# Shaping a minibinder against a HicB family antitoxin

The target is a type II toxin-antitoxin system HicB family antitoxin from unclassified Boseongicola, or possibly one domain of it: MPDSFGYPAEITLDEDGRHVVTIPDFGWGATDGATLAEALAEARDLLRELIAGAMREARSLPDPSAPSGQQVLVVPPVQIALKAAFYEAFAGQACRGAASLASSASLRAKCGPC

The starting design is a 94-residue minibinder: SESFEGLSIAEALIKIFRILEGGKDAAAAAAALSPMSEADVRRIMRELDPDGKGRLSSEDAREIADRSREHPEAFLRALERLRRRAELLRRLRQ

This is the structural model for those sequences.
């Protein structure tokens, strides 16, 4: 599980009958769907966006929690998982001091000068 | 320009692997990569992308290649993490 870049998602029904999705380990971000099936598809895209956003901001990805209660494990598409693996490997190379803020989810985002 | 157009992720990673082994620092890259082979990369990607439909943009593939030239040990570390993910996914299918 830790190396899958999978994270538990919380899916709850709101007062308007929408299925609201959050991914608590990231601490922010939400999406929703009119049906559970749509919400699960949105959860995968939300996770992709959260991972991409963390990389753009030169932040470490949060450690995944174990799913608790009725949380659903969401695994991101292989492309973002691969980019995250390289992002973390290159970030560990030599950064000291400040992290550079990157403008995109690409691997051009790099550790700031040390 | 190096072309990664139309390549599966596996093919792109193998192309980068070969670029590192054929570059001007080939001996250092070969030493850094020696625990991993191209066959290992193929095995990893059969688990992670079994239908071969995954793609890296040319921009991402070139960025990985460029950074791996500077730090071939980081390329290995990323591949080892992907190998562990592949092993996990294989076990979950049993």
């Amino acid at each position: 599980m830790p190396d899958s870049f999978g994270y538990p998602a919380e899916i709850t029904l709101d007062e308007d009958g929408r299925h609201v999705v959050t991914i608590p380990d990231f601490g922010w971000g939400a999406t929703d769907g009119a049906t559970l099936a749509e919400a699960l598809a949105e959860a995968r895209d939300l996770l992709r966006e959260l991972i991409a956003g963390a990389m753009r901001e030169a932040r470490s990805l949060p450690d995944p929690s174990a799913p608790s209660g009725q949380q659903v494990l969401v695994v991101p598409p292989v492309q973002i998982a691969l980019k995250a693996a390289f992002y973390e490997a290159f970030a560990g190379q030599a950064c000291r001091g400040a992290a550079s803020l990157a403008s995109s989810a690409s691997l051009r985002a790099k550790c700031g000068p040390c | 320009s190096e072309s990664f157009e139309g390549l599966s992720i596996a093919e792109a990673l193998i192309k980068i692997f070969r670029i590192l082994e054929g570059g001007k620092d080939a001996a250092a890259a070969a030493a850094a990569l020696s625990p991993m082979s191209e066959a290992d990369v193929r095995r990893i990607m059969r688990e992670l992308d079994p239908d071969g439909k995954g793609r890296l943009s040319s921009e991402d593939a070139r960025e990985i290649a460029d950074r791996s030239r500077e730090h071939p040990e980081a390329f290995l570390r990323a591949l080892e993490r992907l190998r562990r993910r592949a092993e996990l996914l294989r076990r979950l299918r049993q």

The site includes the target's helical surface from Val78 to Arg96, its N-terminal loop from Met1 to Gly6, and nearby residues such as Leu73 and Leu107. Every structure and binding effect here comes from computation, with nothing measured experimentally.

Replacements are always in the binder. Each mutant is built on and compared with the template, the best design so far.

## 1. What do p.Arg77Glu and p.Arg81Lys do in helix 5?

The pair is predicted to be helpful and enters the template. Glu77 rests against target Ala89, without arginine's hydrogen bond to that backbone. Lys81 keeps the salt bridges to target Asp3 and Glu88 and adds contact with Ala85. Neither replacement can be credited alone.

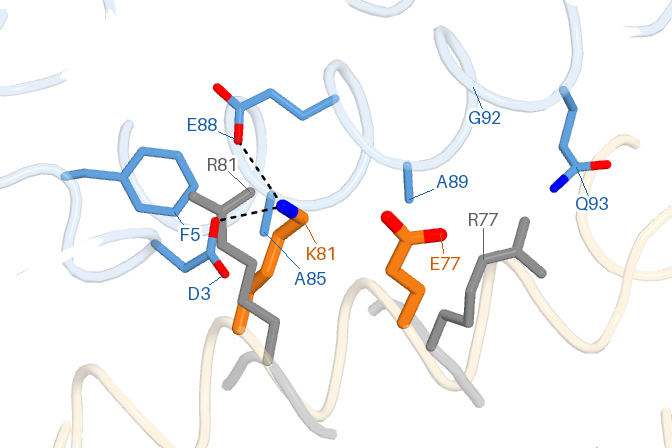
p.Arg77Glu and p.Arg81Lys (old side chains gray, new orange) near target Asp3, Glu88 and Ala89 (blue). In every panel, a dashed line is a polar contact in that particular model; the description keeps to bonds found in a majority of the models.

## 2. How does p.Leu48Tyr fare in helix 3?

It underperforms badly in silico. Tyrosine meets target Val78 as leucine does, but helix 5 loses contacts with target Pro76, Ala81 and Ala85. The larger ring may shift how the binder sits.

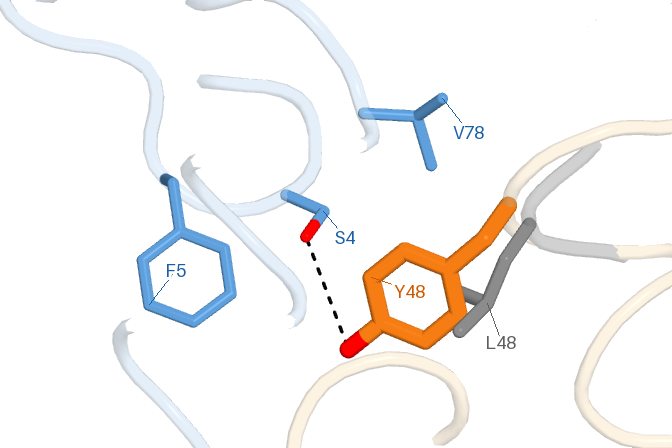
p.Leu48Tyr near target Val78, with the old binder laid onto the new pose.

## 3. What follows from p.Ala78Pro with p.Arg84Lys?

The modelled interface deteriorates sharply, leaving no reliable placement. In the template, Ala78 nestles against target Ala85 and Phe86, while Arg84 pairs with target Asp3. Proline probably disrupts helix 5, though the replacements are not separated.

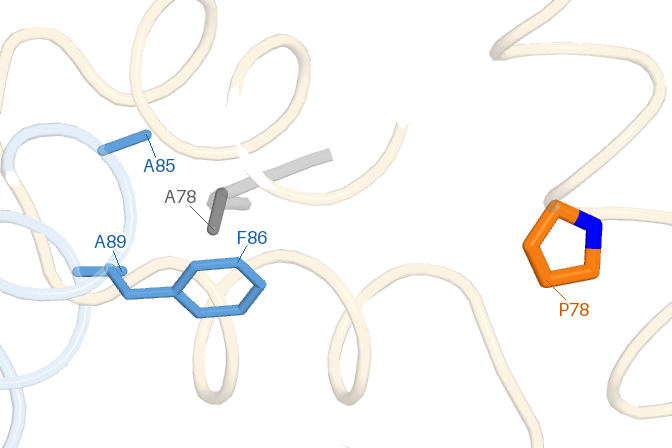
p.Ala78Pro near target Ala85 and Phe86, laid onto the earlier pose.

## 4. What about p.Ile64Tyr in helix 4?

This is predicted to be very harmful, and the binder's position becomes uncertain. Ile64 lies against target Phe86, where a bulkier ring with a polar hydroxyl may not fit.

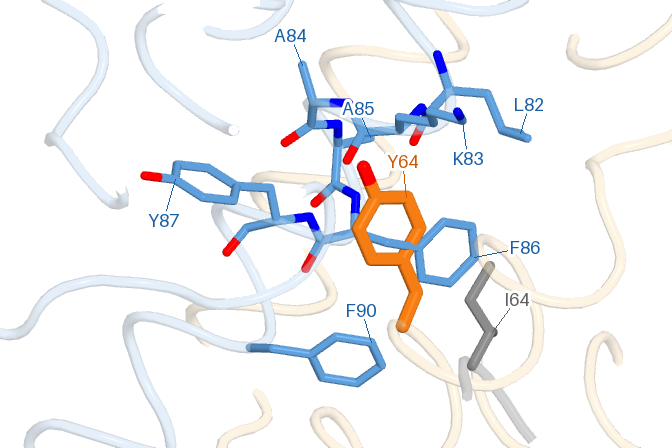
p.Ile64Tyr near target Phe86 and Phe90, laid onto the earlier pose.

## 5. How does helix 5 take p.Glu73Phe?

The mutant falls far behind in silico, with no trustworthy docking arrangement. Glu73 touches target Gln93, a polar neighbour, but that contact hardly explains so large a loss.

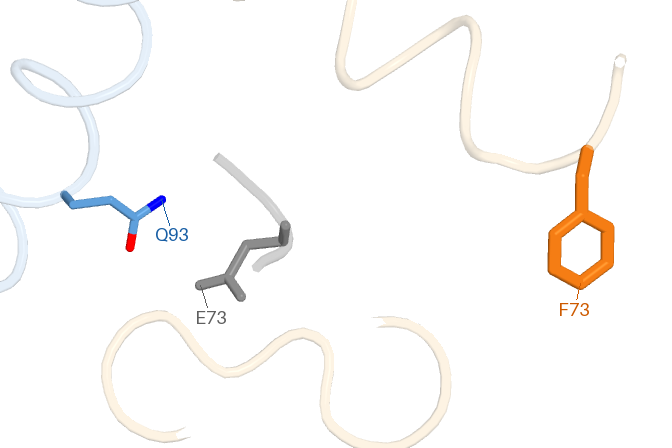
p.Glu73Phe near target Gln93, laid onto the earlier pose.

## 6. What does p.Leu88Phe do late in helix 5?

It outperforms the template in silico and replaces it. Both side chains touch target Met1, Ser4 and Leu73, so new partners do not explain the gain. The broader ring may cover this largely hydrophobic patch better.

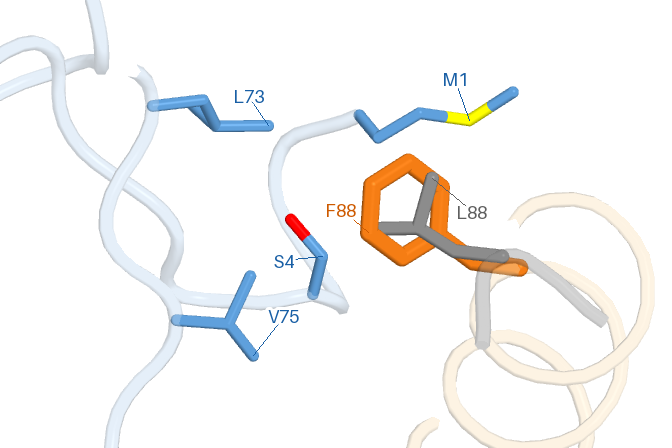
p.Leu88Phe near target Met1, Ser4, Leu73 and Val75.

## 7. Does p.Ile9Leu matter in helix 1?

It is predicted to be harmless, and the template stays. Leucine keeps isoleucine's contact with target Val78 and also reaches Gln79 and Leu82, to no evident benefit. Either aliphatic shape seems to serve.

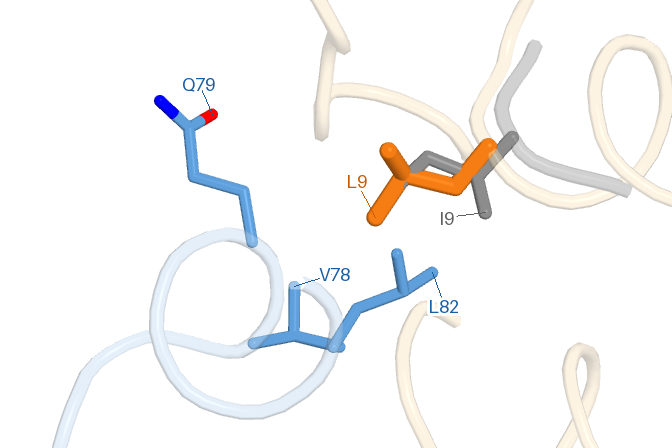
p.Ile9Leu near target Val78, Gln79 and Leu82.

## 8. What happens with p.Leu56Arg in a loop?

The modelled interface deteriorates severely, and no dependable pose emerges. Binder Leu56 lies against target Leu82, a greasy surface that probably suits a charged side chain poorly.

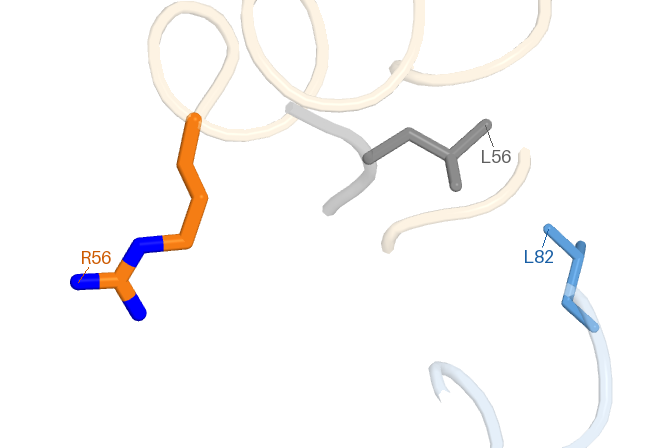
p.Leu56Arg near target Leu82, laid onto the earlier pose.

## 9. How do p.Asp60Gln and p.Glu73Asn fare together?

They are predicted to be strongly harmful, and the complex cannot be modelled with confidence. Neutral glutamine cannot reproduce Asp60's salt bridge to target Lys83. That may be the cause, but shortening Glu73 beside target Gln93 could also contribute.

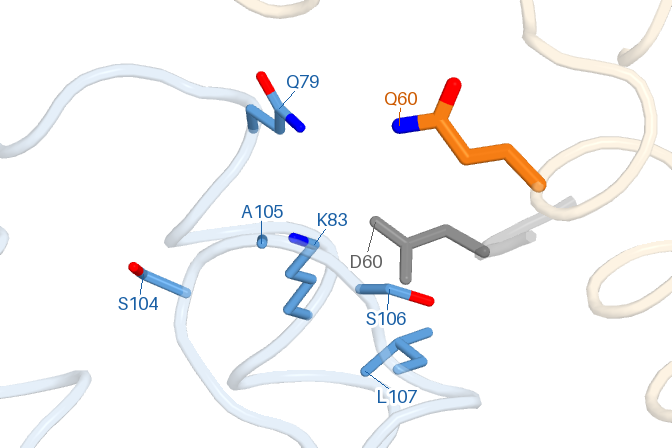
p.Asp60Gln near target Gln79, Lys83 and Leu107.

## 10. What is the effect of p.Lys81Phe?

The mutant underperforms by a wide margin in silico. The ring spreads along target Met1 to Phe5, but lysine's salt bridges to Asp3 and Glu88 vanish. Extra packing apparently cannot replace a positive charge between these acids.

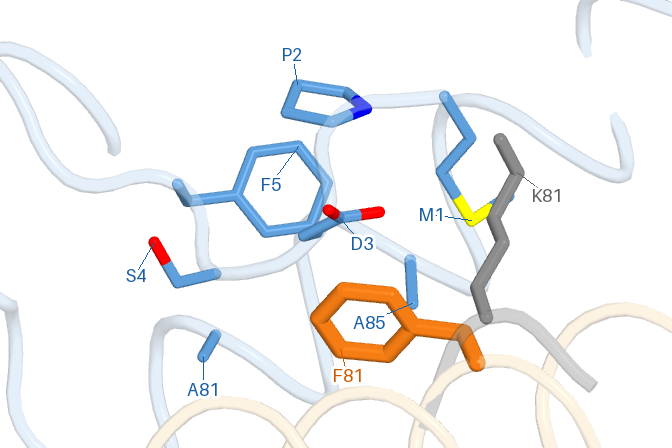
p.Lys81Phe near target Met1, Asp3, Phe5 and Ala85.

## 11. Where does p.Arg85Trp lead?

The modelled interface improves, and this mutant becomes the template. Arginine hydrogen-bonds to the backbone of target Ser4 and Pro76. Tryptophan gives up those bonds and lies along Ser4, Phe5 and Gly6. Its flat ring plausibly suits this loop, where glycine leaves the backbone accessible.

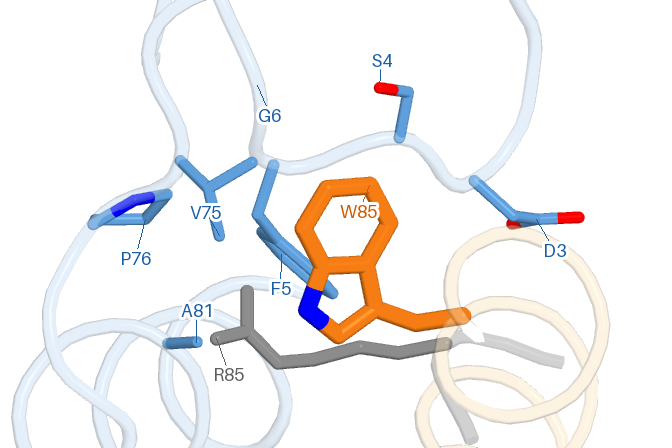
p.Arg85Trp near target Ser4, Phe5, Gly6 and Pro76.

## 12. What does p.Ser68Val change in helix 4?

The prediction barely moves, so serine stays. Serine only grazes target Phe90, whereas valine packs against Phe86 and Phe90. Binder His71 meanwhile loses its hydrogen bond to target Gln93, perhaps cancelling the gain.

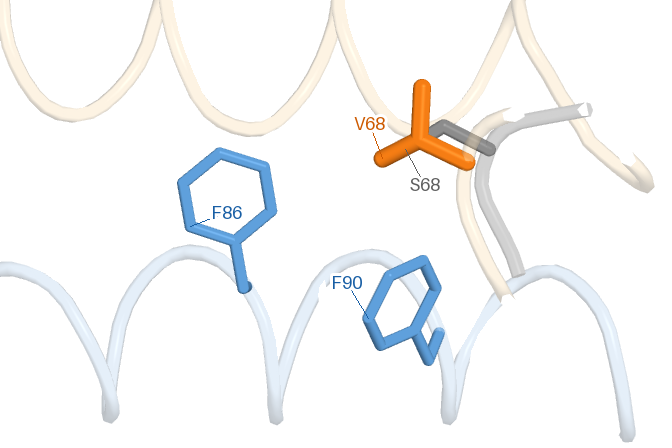
p.Ser68Val near target Phe86 and Phe90.

## 13. What comes of p.Glu77Gln with p.Ala78Val?

The modelled interface deteriorates markedly. Gln77 draws away from target Ala89, Val78 still meets target Ala85 and Phe86, and Lys81 loses its bridge to target Asp3. Branched valine may crowd the facing helices, though its effect is not isolated.

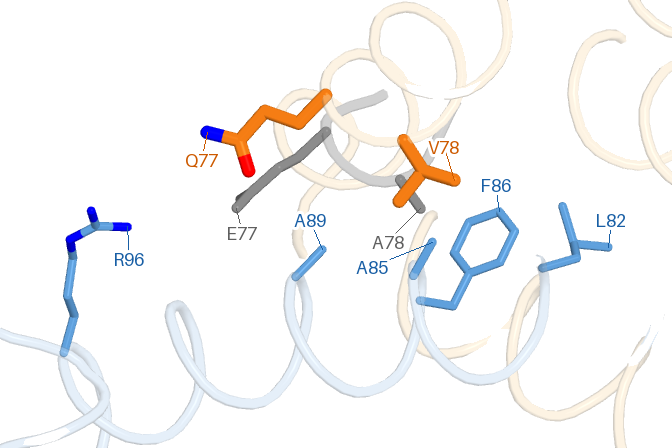
p.Glu77Gln and p.Ala78Val near target Ala85, Phe86 and Ala89.

## 14. How does p.Glu73Ala combine with p.Trp85Leu?

The pair underperforms in silico. Ala73 scarcely reaches target Gln93, and Leu85 keeps only target Ser4, giving up Phe5 and Gly6. Both side chains shrink, and either loss of coverage could matter.

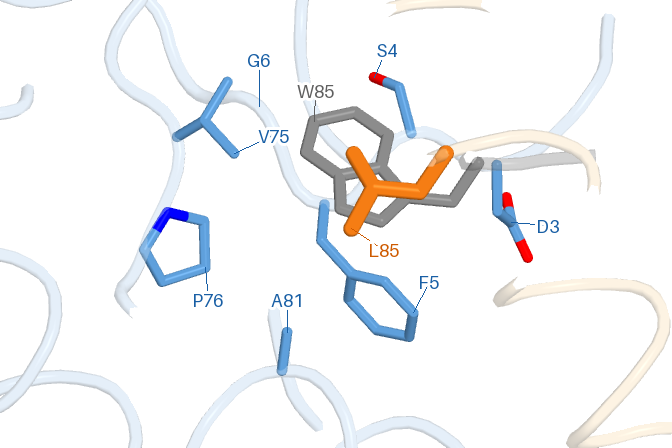
p.Trp85Leu near target Ser4, Phe5 and Gly6.

## 15. What do p.Leu48Gly and p.Lys81Arg bring?

Together they are predicted to be harmful. Position 48 only skims target Val78 before and after, and Arg81 retains the bridges to target Asp3 and Glu88. Contacts explain little here, although glycine might loosen helix 3.

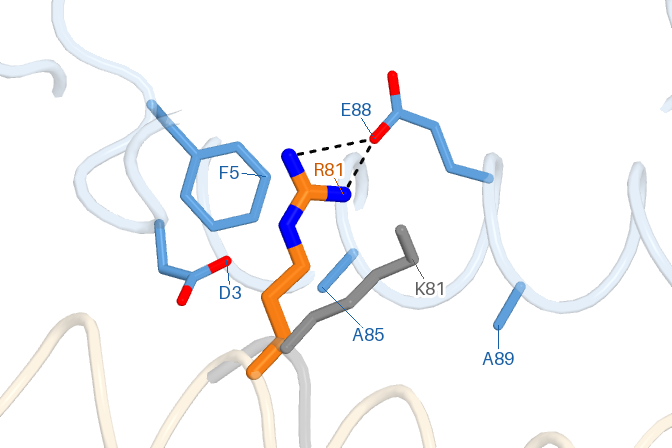
p.Lys81Arg near target Asp3, Phe5 and Glu88.

## 16. And p.Glu73Ala with p.Trp85Arg?

The modelled interface deteriorates. Arg85 regains its backbone hydrogen bonds to target Ser4 and Pro76 but leaves Phe5 and Gly6, while Ala73 again nearly loses target Gln93. This fits the earlier preference for tryptophan, though alanine may share the blame.

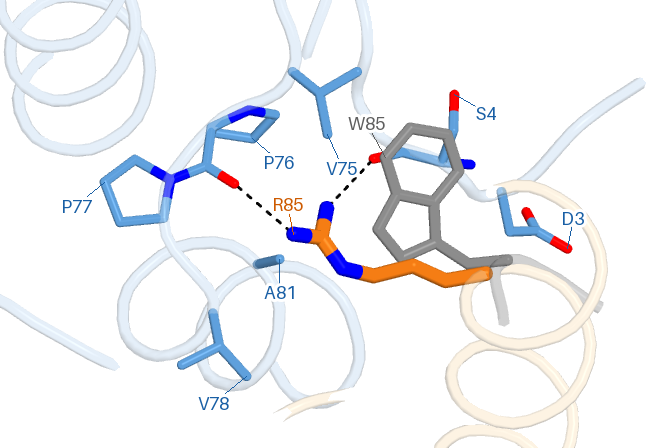
p.Trp85Arg near target Ser4, Pro76 and Ala81.

## 17. How does helix 4 respond to p.Arg67Tyr?

The mutant draws level in silico and is not kept. Tyrosine preserves arginine's packing on target Phe90 and adds Gln93, while helix 5 sheds contacts with target Ala85 and Ala89. Either a ring or arginine's long chain seems able to cover Phe90.

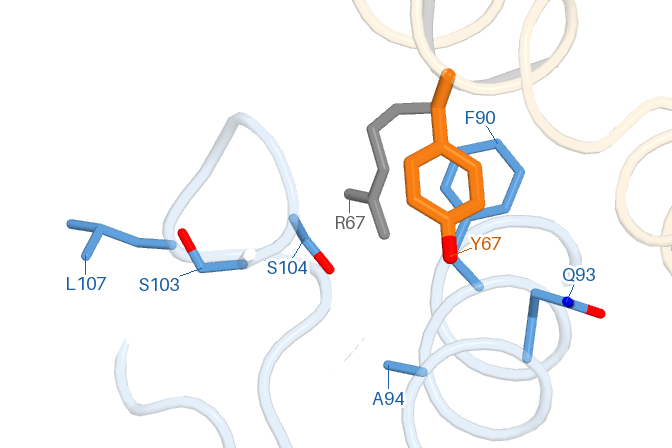
p.Arg67Tyr near target Phe90 and Gln93.

## 18. What if p.Arg67Tyr comes with p.His71Gln?

The combination is predicted to be harmless, leaving the template unchanged. Tyr67 touches target Phe90 and Leu107. Gln71 stays against target Gln93 without histidine's hydrogen bond, but binder Glu77 now supplies one, possibly compensating.

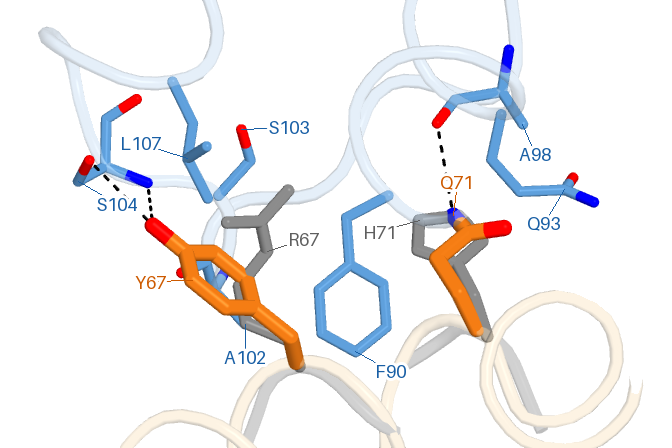
p.Arg67Tyr and p.His71Gln near target Phe90, Gln93 and Leu107.

## 19. What results from p.Ser68Ile with p.Lys81Tyr?

This mutant underperforms heavily in silico. Ile68 reaches target Phe86 and Phe90, and His71's hydrogen bond to target Gln93 is lost, much as with the tolerated valine. Tyr81 touches target Ala85 and Glu88 but forms no salt bridges. Given the phenylalanine result, the missing charge is the likelier cause.

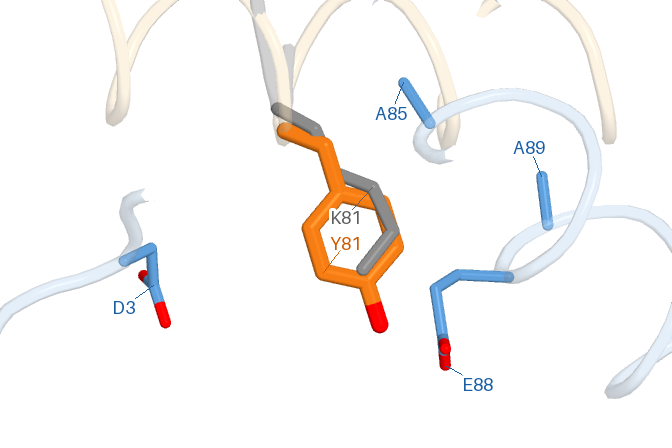
p.Lys81Tyr near target Asp3, Ala85 and Glu88.

## Which design comes out best?

Mutant 11, carrying p.Arg77Glu, p.Arg81Lys, p.Arg85Trp and p.Leu88Phe, far outperforms the starting design in silico and has a confidently modelled interface.

Its sequence is: SESFEGLSIAEALIKIFRILEGGKDAAAAAAALSPMSEADVRRIMRELDPDGKGRLSSEDAREIADRSREHPEAFLEALEKLRRWAEFLRRLRQ

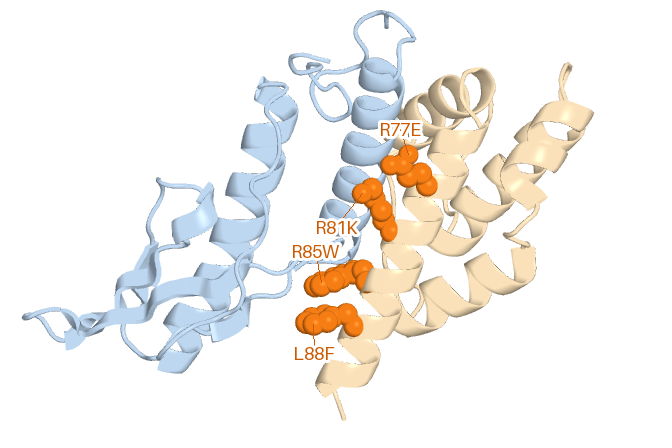
The final complex, with the target pale blue, the binder pale orange and side chains that differ from the start as orange spheres.

## What does this target want from a binder?

The predictions favor aromatic side chains at the target's N-terminal loop: binder Trp85 along Ser4 to Gly6, and binder Phe88 against Met1 and Leu73. They also favor a positive charge at binder position 81, between target Asp3 and Glu88. The best model pairs binder Arg84 with target Asp3 and binder Asp60 with target Lys83, though neither is tested alone.

Along the target's helical surface, the models favor compact hydrophobic residues: binder Leu56 on Leu82, Ile64 on Phe86, and isoleucine or leucine at position 9 on Val78. Binder Ala78 probably needs to stay small, and Glu73 is best left beside target Gln93. Binder positions 67, 68 and 71 tolerate some change without predicted gain.

The predictions argue against aromatic rings at binder positions 48, 64, 73 and 81, arginine at 56 and, less certainly, proline or valine at 78. Added contacts appear to be poor compensation for a lost charge pair.